# Mutating a nanobody against the putative HNH nuclease YajD

Target, YajD from Eubacteriales (possibly one domain): MRIELFDAIKQGDTRKFYKSKEWLAKRSQIKIRDNNECQKCKRRGRYSKATCVHHKKHLKDYPELALTDDNLESLCDPCHNEEHPEKLIKKESSKKFINEERWE

Starting nanobody, numbered sequentially: QVQLQESGGGLVQAGGSLRLSCTYSGQISDDYVFGWFRQAPGKERETVATIYLLFGTTQYADAVKGRFTISRDNAKDTVYLEMNSLKPEDTAVYYCASLPVLLDPYTELNWGQGTQVTVSS

Predicted starting complex, target first:
Amino acid sequence: MRIELFDAIKQGDTRKFYKSKEWLAKRSQIKIRDNNECQKCKRRGRYSKATCVHHKKHLKDYPELALTDDNLESLCDPCHNEEHPEKLIKKESSKKFINEERWE
Amino acid sequence: QVQLQESGGGLVQAGGSLRLSCTYSGQISDDYVFGWFRQAPGKERETVATIYLLFGTTQYADAVKGRFTISRDNAKDTVYLEMNSLKPEDTAVYYCASLPVLLDPYTELNWGQGTQVTVSS
């Protein structure tokens, strides 16, 4: 990961990371690895289409794991919200603003 | 729309090798991820390997690490899966899939039709 992205995360500017080619490529690679399925639902014996890629250890706390495959899993919106209850208020935003919920 | 066609499957003895091909057509850039999947009878489809075309970054399922290699030949518009040290448990229909690298998280995987690999003991 480029030093500029690492520094931006450390300074609280995670949007720069989530718009980066590095992240978008990794996100697509994880989505294909996970067959576009929510991994929490799959562990529970259910199918749900994934809509985001989640950092198991939060990006702000573990920027060194930002692109680490084992730290990433695809989730559907309900399962992602379970991991980030602080983002439920943002869920009422338009679809154009859903990207912030997907960035964690 | 990317169109995918798999080939190269067949019957092989345990310990043998095969190379699968996924030829793609339509407008694509190097900003695509390709994956190989497999599905054995009565089992769920599982991811085998992925490659991001622009960086050449690869991932492998634990069960195939060290035995399978995903690669691409941009001149032939083809993604390969080189399978070595094949085992009977590798018997499955193998599928190629692609996904563009986009901001839109709702894009569906694009699938090929599949090719049968049978590994006899």
């Amino acid at each position: 990961m480029r030093i500029e992205l690492f520094d931006a995360i450390k300074q609280g500017d995670t949007r720069k990371f989530y718009k980066s080619k590095e992240w978008l490529a990794k996100r697509s690679q994880i989505k294909i690895r996970d067959n576009n399925e929510c991994q929490k639902c799959k562990r529970r014996g259910r199918y749900s289409k994934a809509t985001c890629v989640h950092h198991k250890k939060h990006l702000k706390d573990y920027p060194e794991l930002a692109l680490t495959d084992d730290n990433l899993e695809s989730l559907c919106d309900p399962c992602h919200n379970e991991e980030h209850p602080e983002k439920l208020i943002k869920k009422e935003s338009s679809k154009k603003f859903i990207n912030e919920e997907r960035w964690e | 729309q990317v169109q995918l066609q798999e080939s190269g499957g067949g019957l092989v003895q345990a310990g043998g090798s095969l190379r699968l091909s996924c030829t793609y057509s339509g407008q694509i850039s190097d900003d695509y991820v390709f994956g190989w999947f497999r599905q054995a009878p009565g089992k769920e489809r599982e991811t085998v390997a992925t490659i991001y075309l622009l960086f050449g970054t690869t991932q492998y399922a634990d069960a195939v690490k060290g035995r399978f290699t995903i690669s691409r030949d941009n001149a032939k518009d083809t993604v390969y899966l080189e399978m070595n040290s094949l085992k009977p448990e590798d018997t499955a229909v193998y599928y190629c899939a692609s996904l563009p690298v986009l901001l839109d998280p709702y894009t569906e995987l694009n699938w090929g039709q599949g090719t049968q690999v049978t590994v006899s003991s």

All structures and outcomes here are computational predictions, not assay results.

## 1. Leu99→Ile + Leu103→Glu

Q: In the binder's CDR3, Leu99 packs against target Ser28, Lys31 and Ile32, while Leu103 touches target Leu24 and hydrogen-bonds through its backbone to Arg27. This mutant and its parent, the starting design, are predicted to bind about equally: true or false?

A: False; predicted binding is worse, and the parent stays. No reliable pose emerges, so contacts cannot explain the loss.

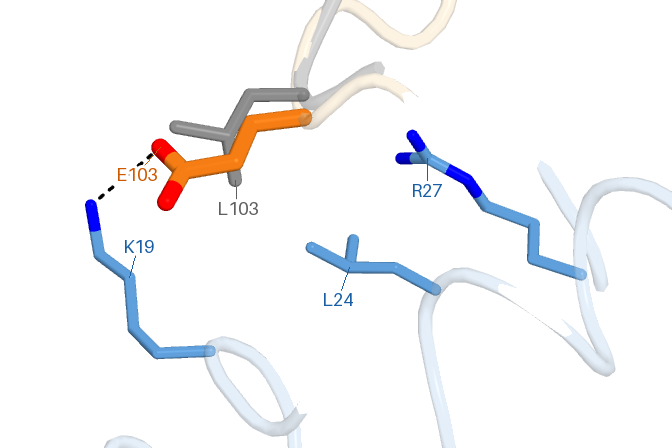
Leu103→Glu near target Lys19, Leu24 and Arg27, with the old side chain gray, the new one orange and target residues blue. These views use one predicted model apiece and draw its polar contacts as dashes; the description keeps to bonds found in a majority of the models.

## 2. Thr57→Ser + Asp104→Gly

Q: Thr57 in CDR2 makes a backbone hydrogen bond to target Gln29, and Asp104 in CDR3 grazes target Arg27 and Lys31. Would these mutations make a poorer predicted binder?

A: Yes, far poorer, and both are dropped. The pose is uncertain. Glycine may loosen CDR3, though neither mutation is tested alone.

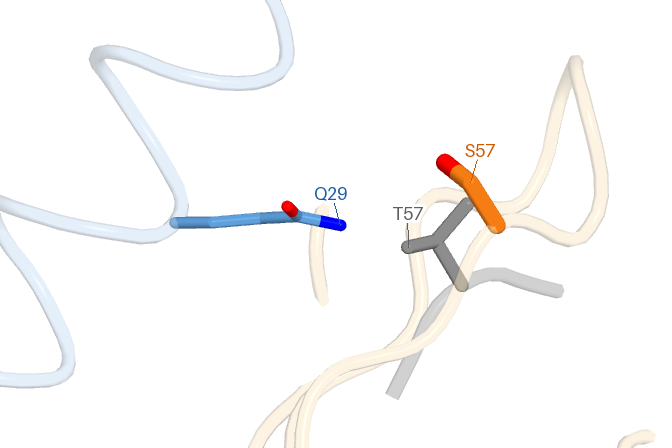
Thr57→Ser beside target Gln29.

## 3. Asp31→Gly + Thr50→Ser

Q: Asp31 in CDR1 forms a salt bridge with target Lys21. Thr50 in CDR2 hydrogen-bonds to target Gln29 and rests against Ile32. Is this mutant likely to gain or lose affinity?

A: It is predicted to lose a great deal, so the parent stands. The model cannot place it reliably. Removing aspartate's charge, threonine's methyl group or both could be responsible.

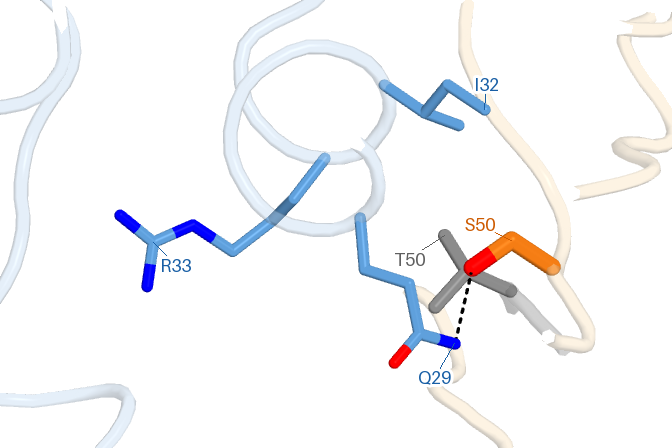
Thr50→Ser with target Gln29, Ile32 and Arg33.

## 4. Tyr52→Phe + Tyr106→Arg

Q: Tyr52 in CDR2 lies against target Ala25. Tyr106 in CDR3 contacts target Thr51 and bonds through its backbone to Lys49. Is it true that mutant and parent have similar predicted affinity?

A: No; the mutant is predicted to bind far worse and is discarded. It has no dependable pose, though arginine may suit this lysine-rich target poorly.

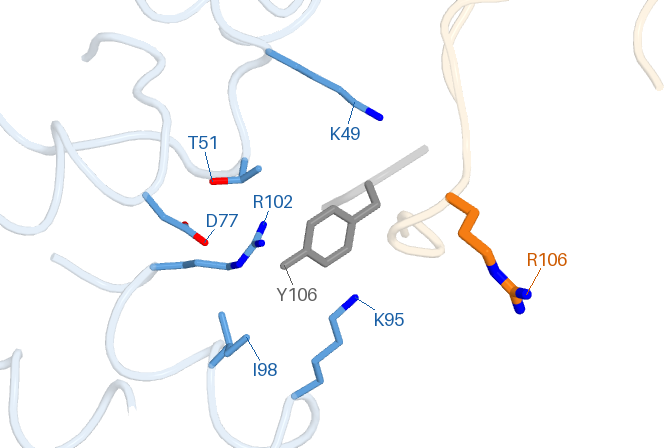
Tyr106→Arg, laid onto the parent's pose, near target Lys49, Thr51 and Asp77.

## 5. Asp31→Glu + Ala97→Leu

Q: Asp31 pairs with target Lys21, and Ala97 at the base of CDR3 only brushes target Ile32. Suppose both were replaced. Would predicted binding weaken?

A: Yes, sharply; neither mutation is kept. The pose is unresolved. Glutamate preserves the charge, so its extra length or leucine's bulk may be the trouble.

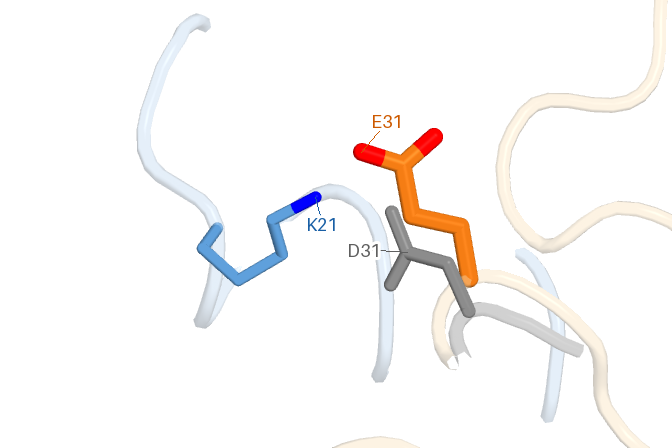
Asp31→Glu, laid onto the parent's pose, beside target Lys21.

## 6. Gln59→Leu

Q: Gln59 in CDR2 contacts target Gln29 and Asp69, hydrogen-bonding to the latter. Should we expect a gain or a loss of affinity?

A: A large predicted gain, and this becomes the parent. Leu59 gives up the hydrogen bond but packs against target Gln29, Arg33 and Asp69. The pose shifts: binder Pro105 and Tyr106 reach target Trp103 and Glu104, while binder Val33 and Phe37 lose some packing. Covering the nonpolar stems of polar side chains probably matters more here than the bond did.

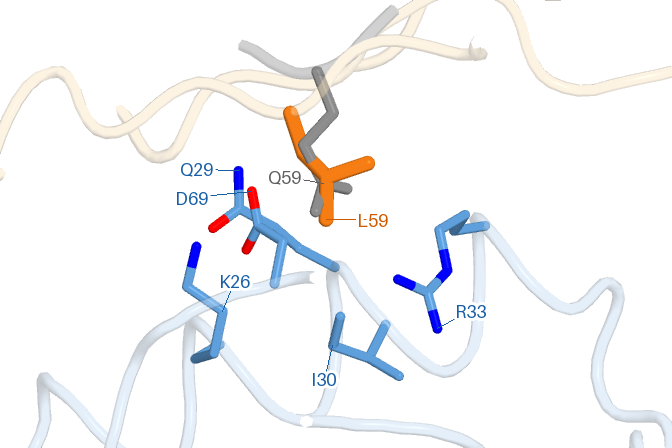
Gln59→Leu among target Gln29, Ile30, Arg33 and Asp69.

## 7. Ile51→Thr + Asp104→Gln

Q: Ile51 in CDR2 scarcely meets target Gln29, and Asp104 scarcely meets target Arg27. True or false: predicted binding stays about the same?

A: False; it is worse, and the parent remains. Thr51 of the binder stays peripheral, and Gln104 makes no lasting contact. Binder residues 102, 103 and 105 lose their backbone bonds to target Arg27 and Lys31, suggesting that Asp104 may help shape CDR3.

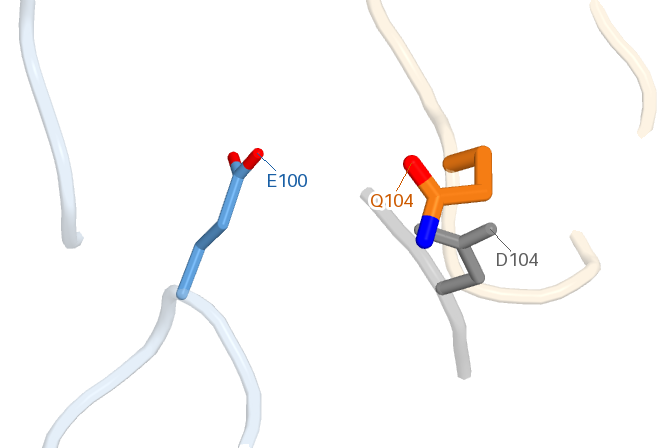
Asp104→Gln near target Glu100.

## 8. Thr58→Lys + Leu59→Phe

Q: In CDR2, Thr58 lightly touches target Gln29 and Asp69, while Leu59 packs against both and Arg33. With these mutations, would the nanobody be a poorer predicted binder?

A: Yes, much poorer, so both are set aside. No trustworthy pose is found. The ring may be too large for leucine's niche, or the added positive charge may be unwelcome.

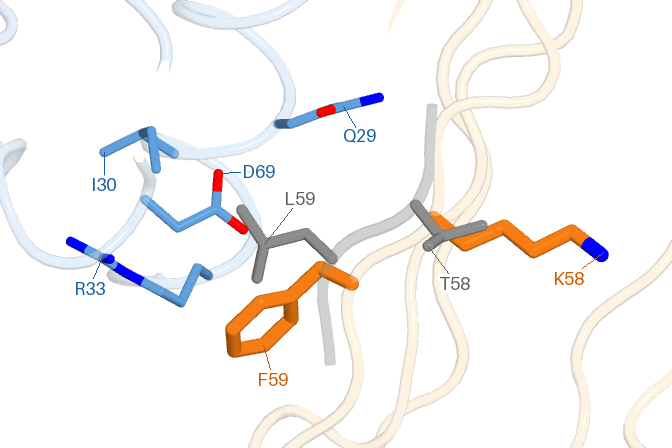
Thr58→Lys + Leu59→Phe near target Gln29, Arg33 and Asp69.

## 9. Asp31→Arg + Ile51→Leu

Q: Asp31 makes its salt bridge to target Lys21, and Ile51 skims target Gln29. Is affinity likely to rise or fall?

A: It is predicted to fall steeply, leaving the parent in place. Arg31 hardly touches target Lys21, and Leu51 stays marginal. Binder Val33 regains packing, but Phe55 loses target Glu22. Replacing an attractive charge pair with like charges is a plausible cause.

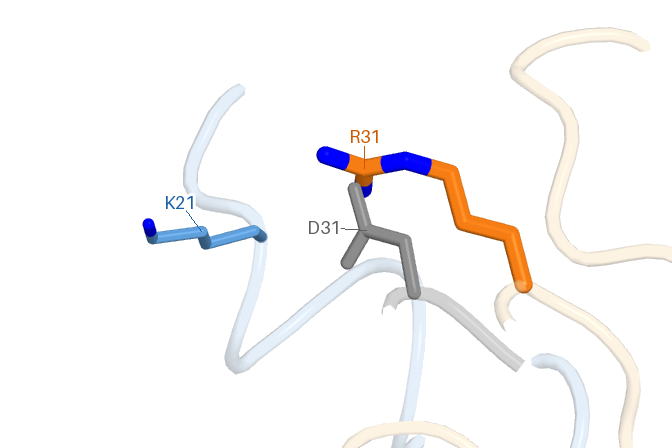
Asp31→Arg beside target Lys21.

## 10. Val33→Tyr

Q: Val33 in CDR1 sits against Gln29 on a target helix. The claim is that tyrosine leaves predicted binding about equal. Does it hold?

A: No; predicted binding is far worse, and valine stays. The mutant has no convincing pose. A large ring probably cannot fit so close to the helix.

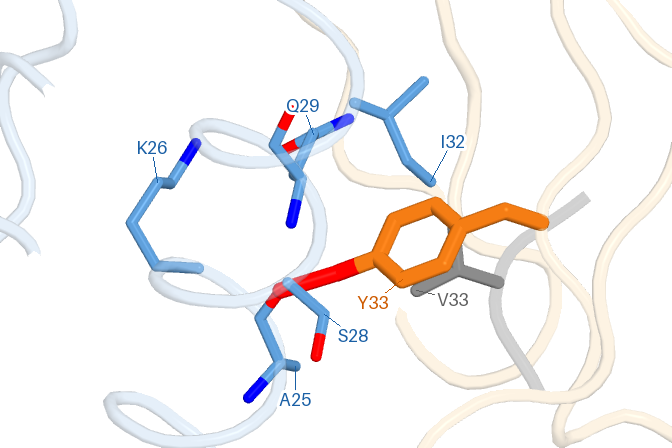
Val33→Tyr near target Ala25, Ser28, Gln29 and Ile32.

## 11. Thr57→Pro + Pro105→Ala

Q: Thr57 bonds through its backbone to target Gln29. Pro105 in CDR3 does likewise to target Lys31 and also touches target Trp103. Would this pair weaken predicted binding?

A: Yes, and it is not carried forward. Both backbone bonds survive, and Ala105 contacts target Thr51. However, the pose shifts, binder Leu102 loses its bond to target Arg27, and Leu103 leaves target Leu24. Adding or removing a proline may disturb loop geometry.

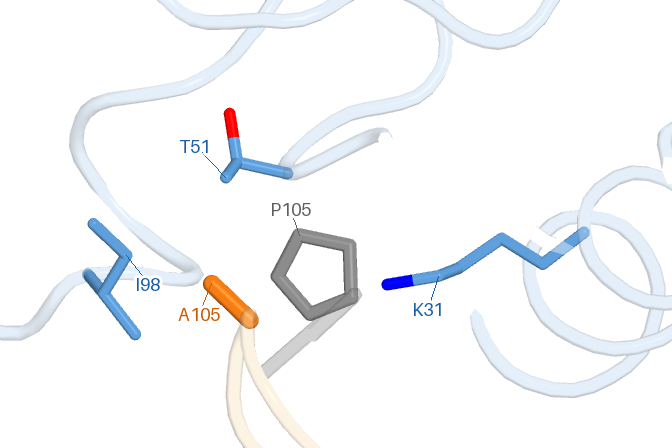
Pro105→Ala near target Lys31, Thr51 and Ile98, with the parent laid onto the new pose.

## 12. Tyr52→Ile + Leu103→Glu

Q: Tyr52 rests on target Ala25, while Leu103 touches target Leu24 and makes a backbone bond to Arg27. Is a gain or a loss of affinity more likely?

A: A gain is predicted, making this the parent. Ile52 packs against target Ala25, Lys26 and Gln29, and Glu103 retains leucine's contacts. Binder Val33 and Phe37 recover packing, while contacts with target Trp103 and Glu104 disappear. Isoleucine may fit the helix more closely, and glutamate may suit the basic surroundings, but the credit cannot be divided.

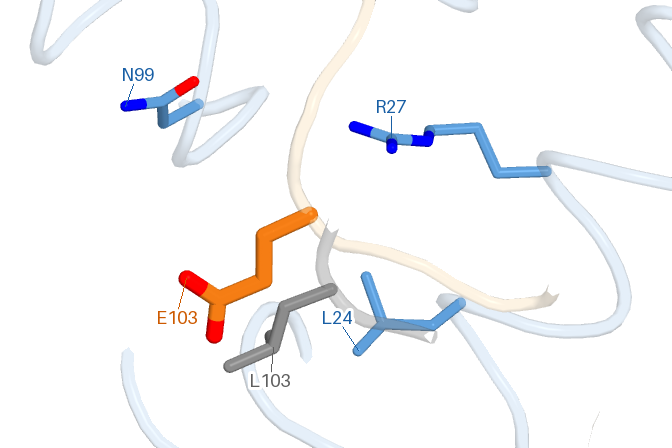
Leu103→Glu with target Leu24, Arg27 and Asn99.

## 13. Ile52→Glu

Q: Ile52 covers target Ala25, Lys26 and Gln29. True or false: with glutamate there, predicted binding matches the parent's?

A: False; it is far worse, and isoleucine is retained. Glu52 only grazes target Ala25, the pose moves, and binder Asp31 loses its salt bridge. Despite the nearby lysine, this patch seems to need nonpolar packing.

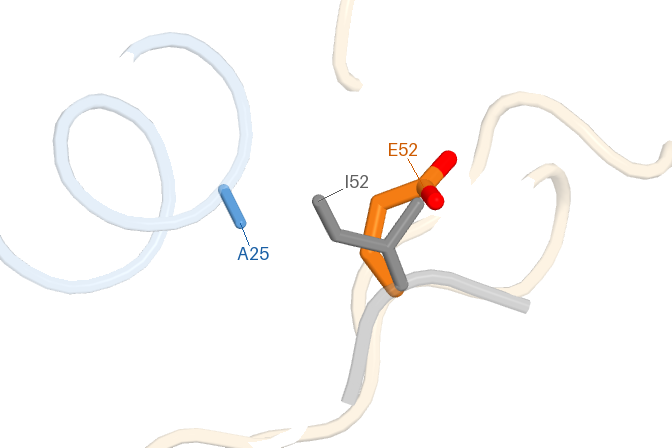
Ile52→Glu beside target Ala25, with the parent laid onto the new pose.

## 14. Leu109→Phe

Q: Leu109 in CDR3 packs against target Ile32 and Asn36. If it were phenylalanine, would predicted binding suffer?

A: Yes, so leucine stays. Phe109 keeps only target Ile32, and as the pose shifts, binder Val33 and Phe37 lose packing. The rigid ring probably fits the junction of helix and loop less well.

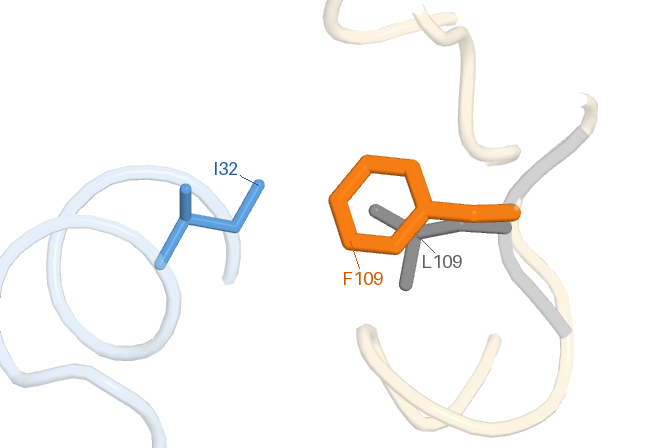
Leu109→Phe against target Ile32, with the parent laid onto the new pose.

## 15. Leu99→Ile + Leu102→Thr

Q: Leu99 contacts target Ser28, Lys31 and Ile32, and Leu102, also in CDR3, makes a backbone bond to target Arg27. Is the mutant expected to gain or lose affinity?

A: It is predicted to gain and becomes the parent. Both positions keep their contacts, and binder Thr107 gains a backbone bond to target Asn36, although some packing on Gln29 and Ile32 is lost. The β-branched residues may steady CDR3. Ile99 and Glu103, unfavorable together in mutant 1, now coexist, so their effect apparently depends on context.

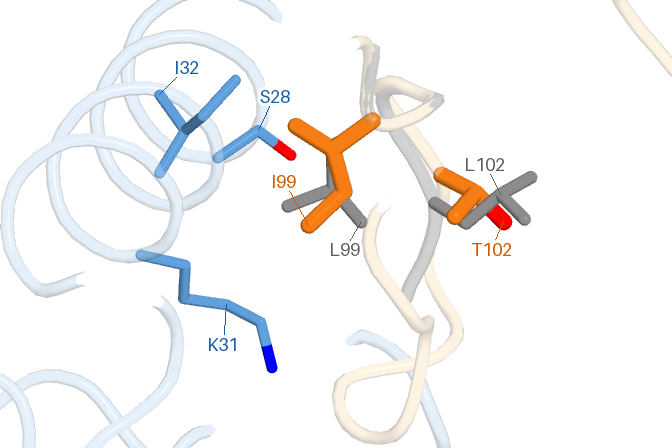
Leu99→Ile + Leu102→Thr with target Ser28, Lys31 and Ile32.

## 16. Asp104→Pro + Leu109→Val

Q: Asp104 makes only slight contact with target Arg27, while Leu109 lies against target Ile32 and Asn36. Are mutant and parent predicted to bind about equally?

A: No; the mutant is far worse and is dropped. Pro104 has no stable contact, and Val109 trades target Asn36 for Asn35. The pose shifts, breaking binder Asp31's salt bridge. Proline may distort the loop, or valine may be too short.

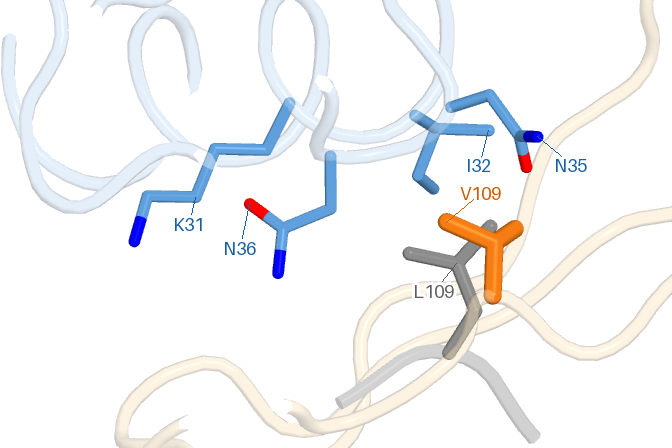
Leu109→Val near target Lys31, Ile32, Asn35 and Asn36.

## What the target wants

The best design is mutant 15, carrying Tyr52→Ile + Gln59→Leu + Leu99→Ile + Leu102→Thr + Leu103→Glu. It has a confidently modelled interface and is predicted to bind far better than the start.

Final sequence: QVQLQESGGGLVQAGGSLRLSCTYSGQISDDYVFGWFRQAPGKERETVATIILLFGTTLYADAVKGRFTISRDNAKDTVYLEMNSLKPEDTAVYYCASIPVTEDPYTELNWGQGTQVTVSS

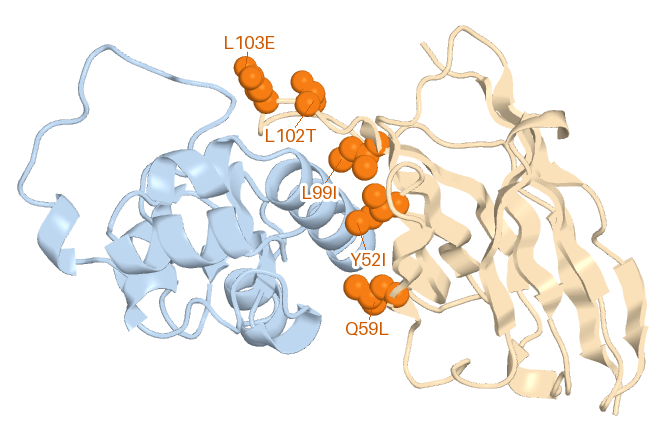
The final complex, with the target pale blue, the binder pale orange and side chains that differ from the start as orange spheres.

The predictions favor closely fitting aliphatic side chains along the target helix from Lys21 to Arg33: binder Val33, Ile52, Leu59, Ile99, Val101 and Leu109. Leu59 is the one gain isolated by a single mutation. Binder Phe37 and Phe55 add aromatic packing, and Thr50 supplies a hydroxyl to target Gln29.

They also favor keeping CDR3's shape, since its backbone bonds to target Arg27, Ser28, Lys31 and Asn36. Acidic binder residues Asp31, Glu44 and Glu108 pair with target Lys21, Lys42 and Lys49, respectively.

The predictions disfavor tyrosine at binder position 33, glutamate at 52 and phenylalanine at 109. Every mutant that replaced Asp31 or Asp104, or added a positive charge, also fared worse, though each carried a second mutation.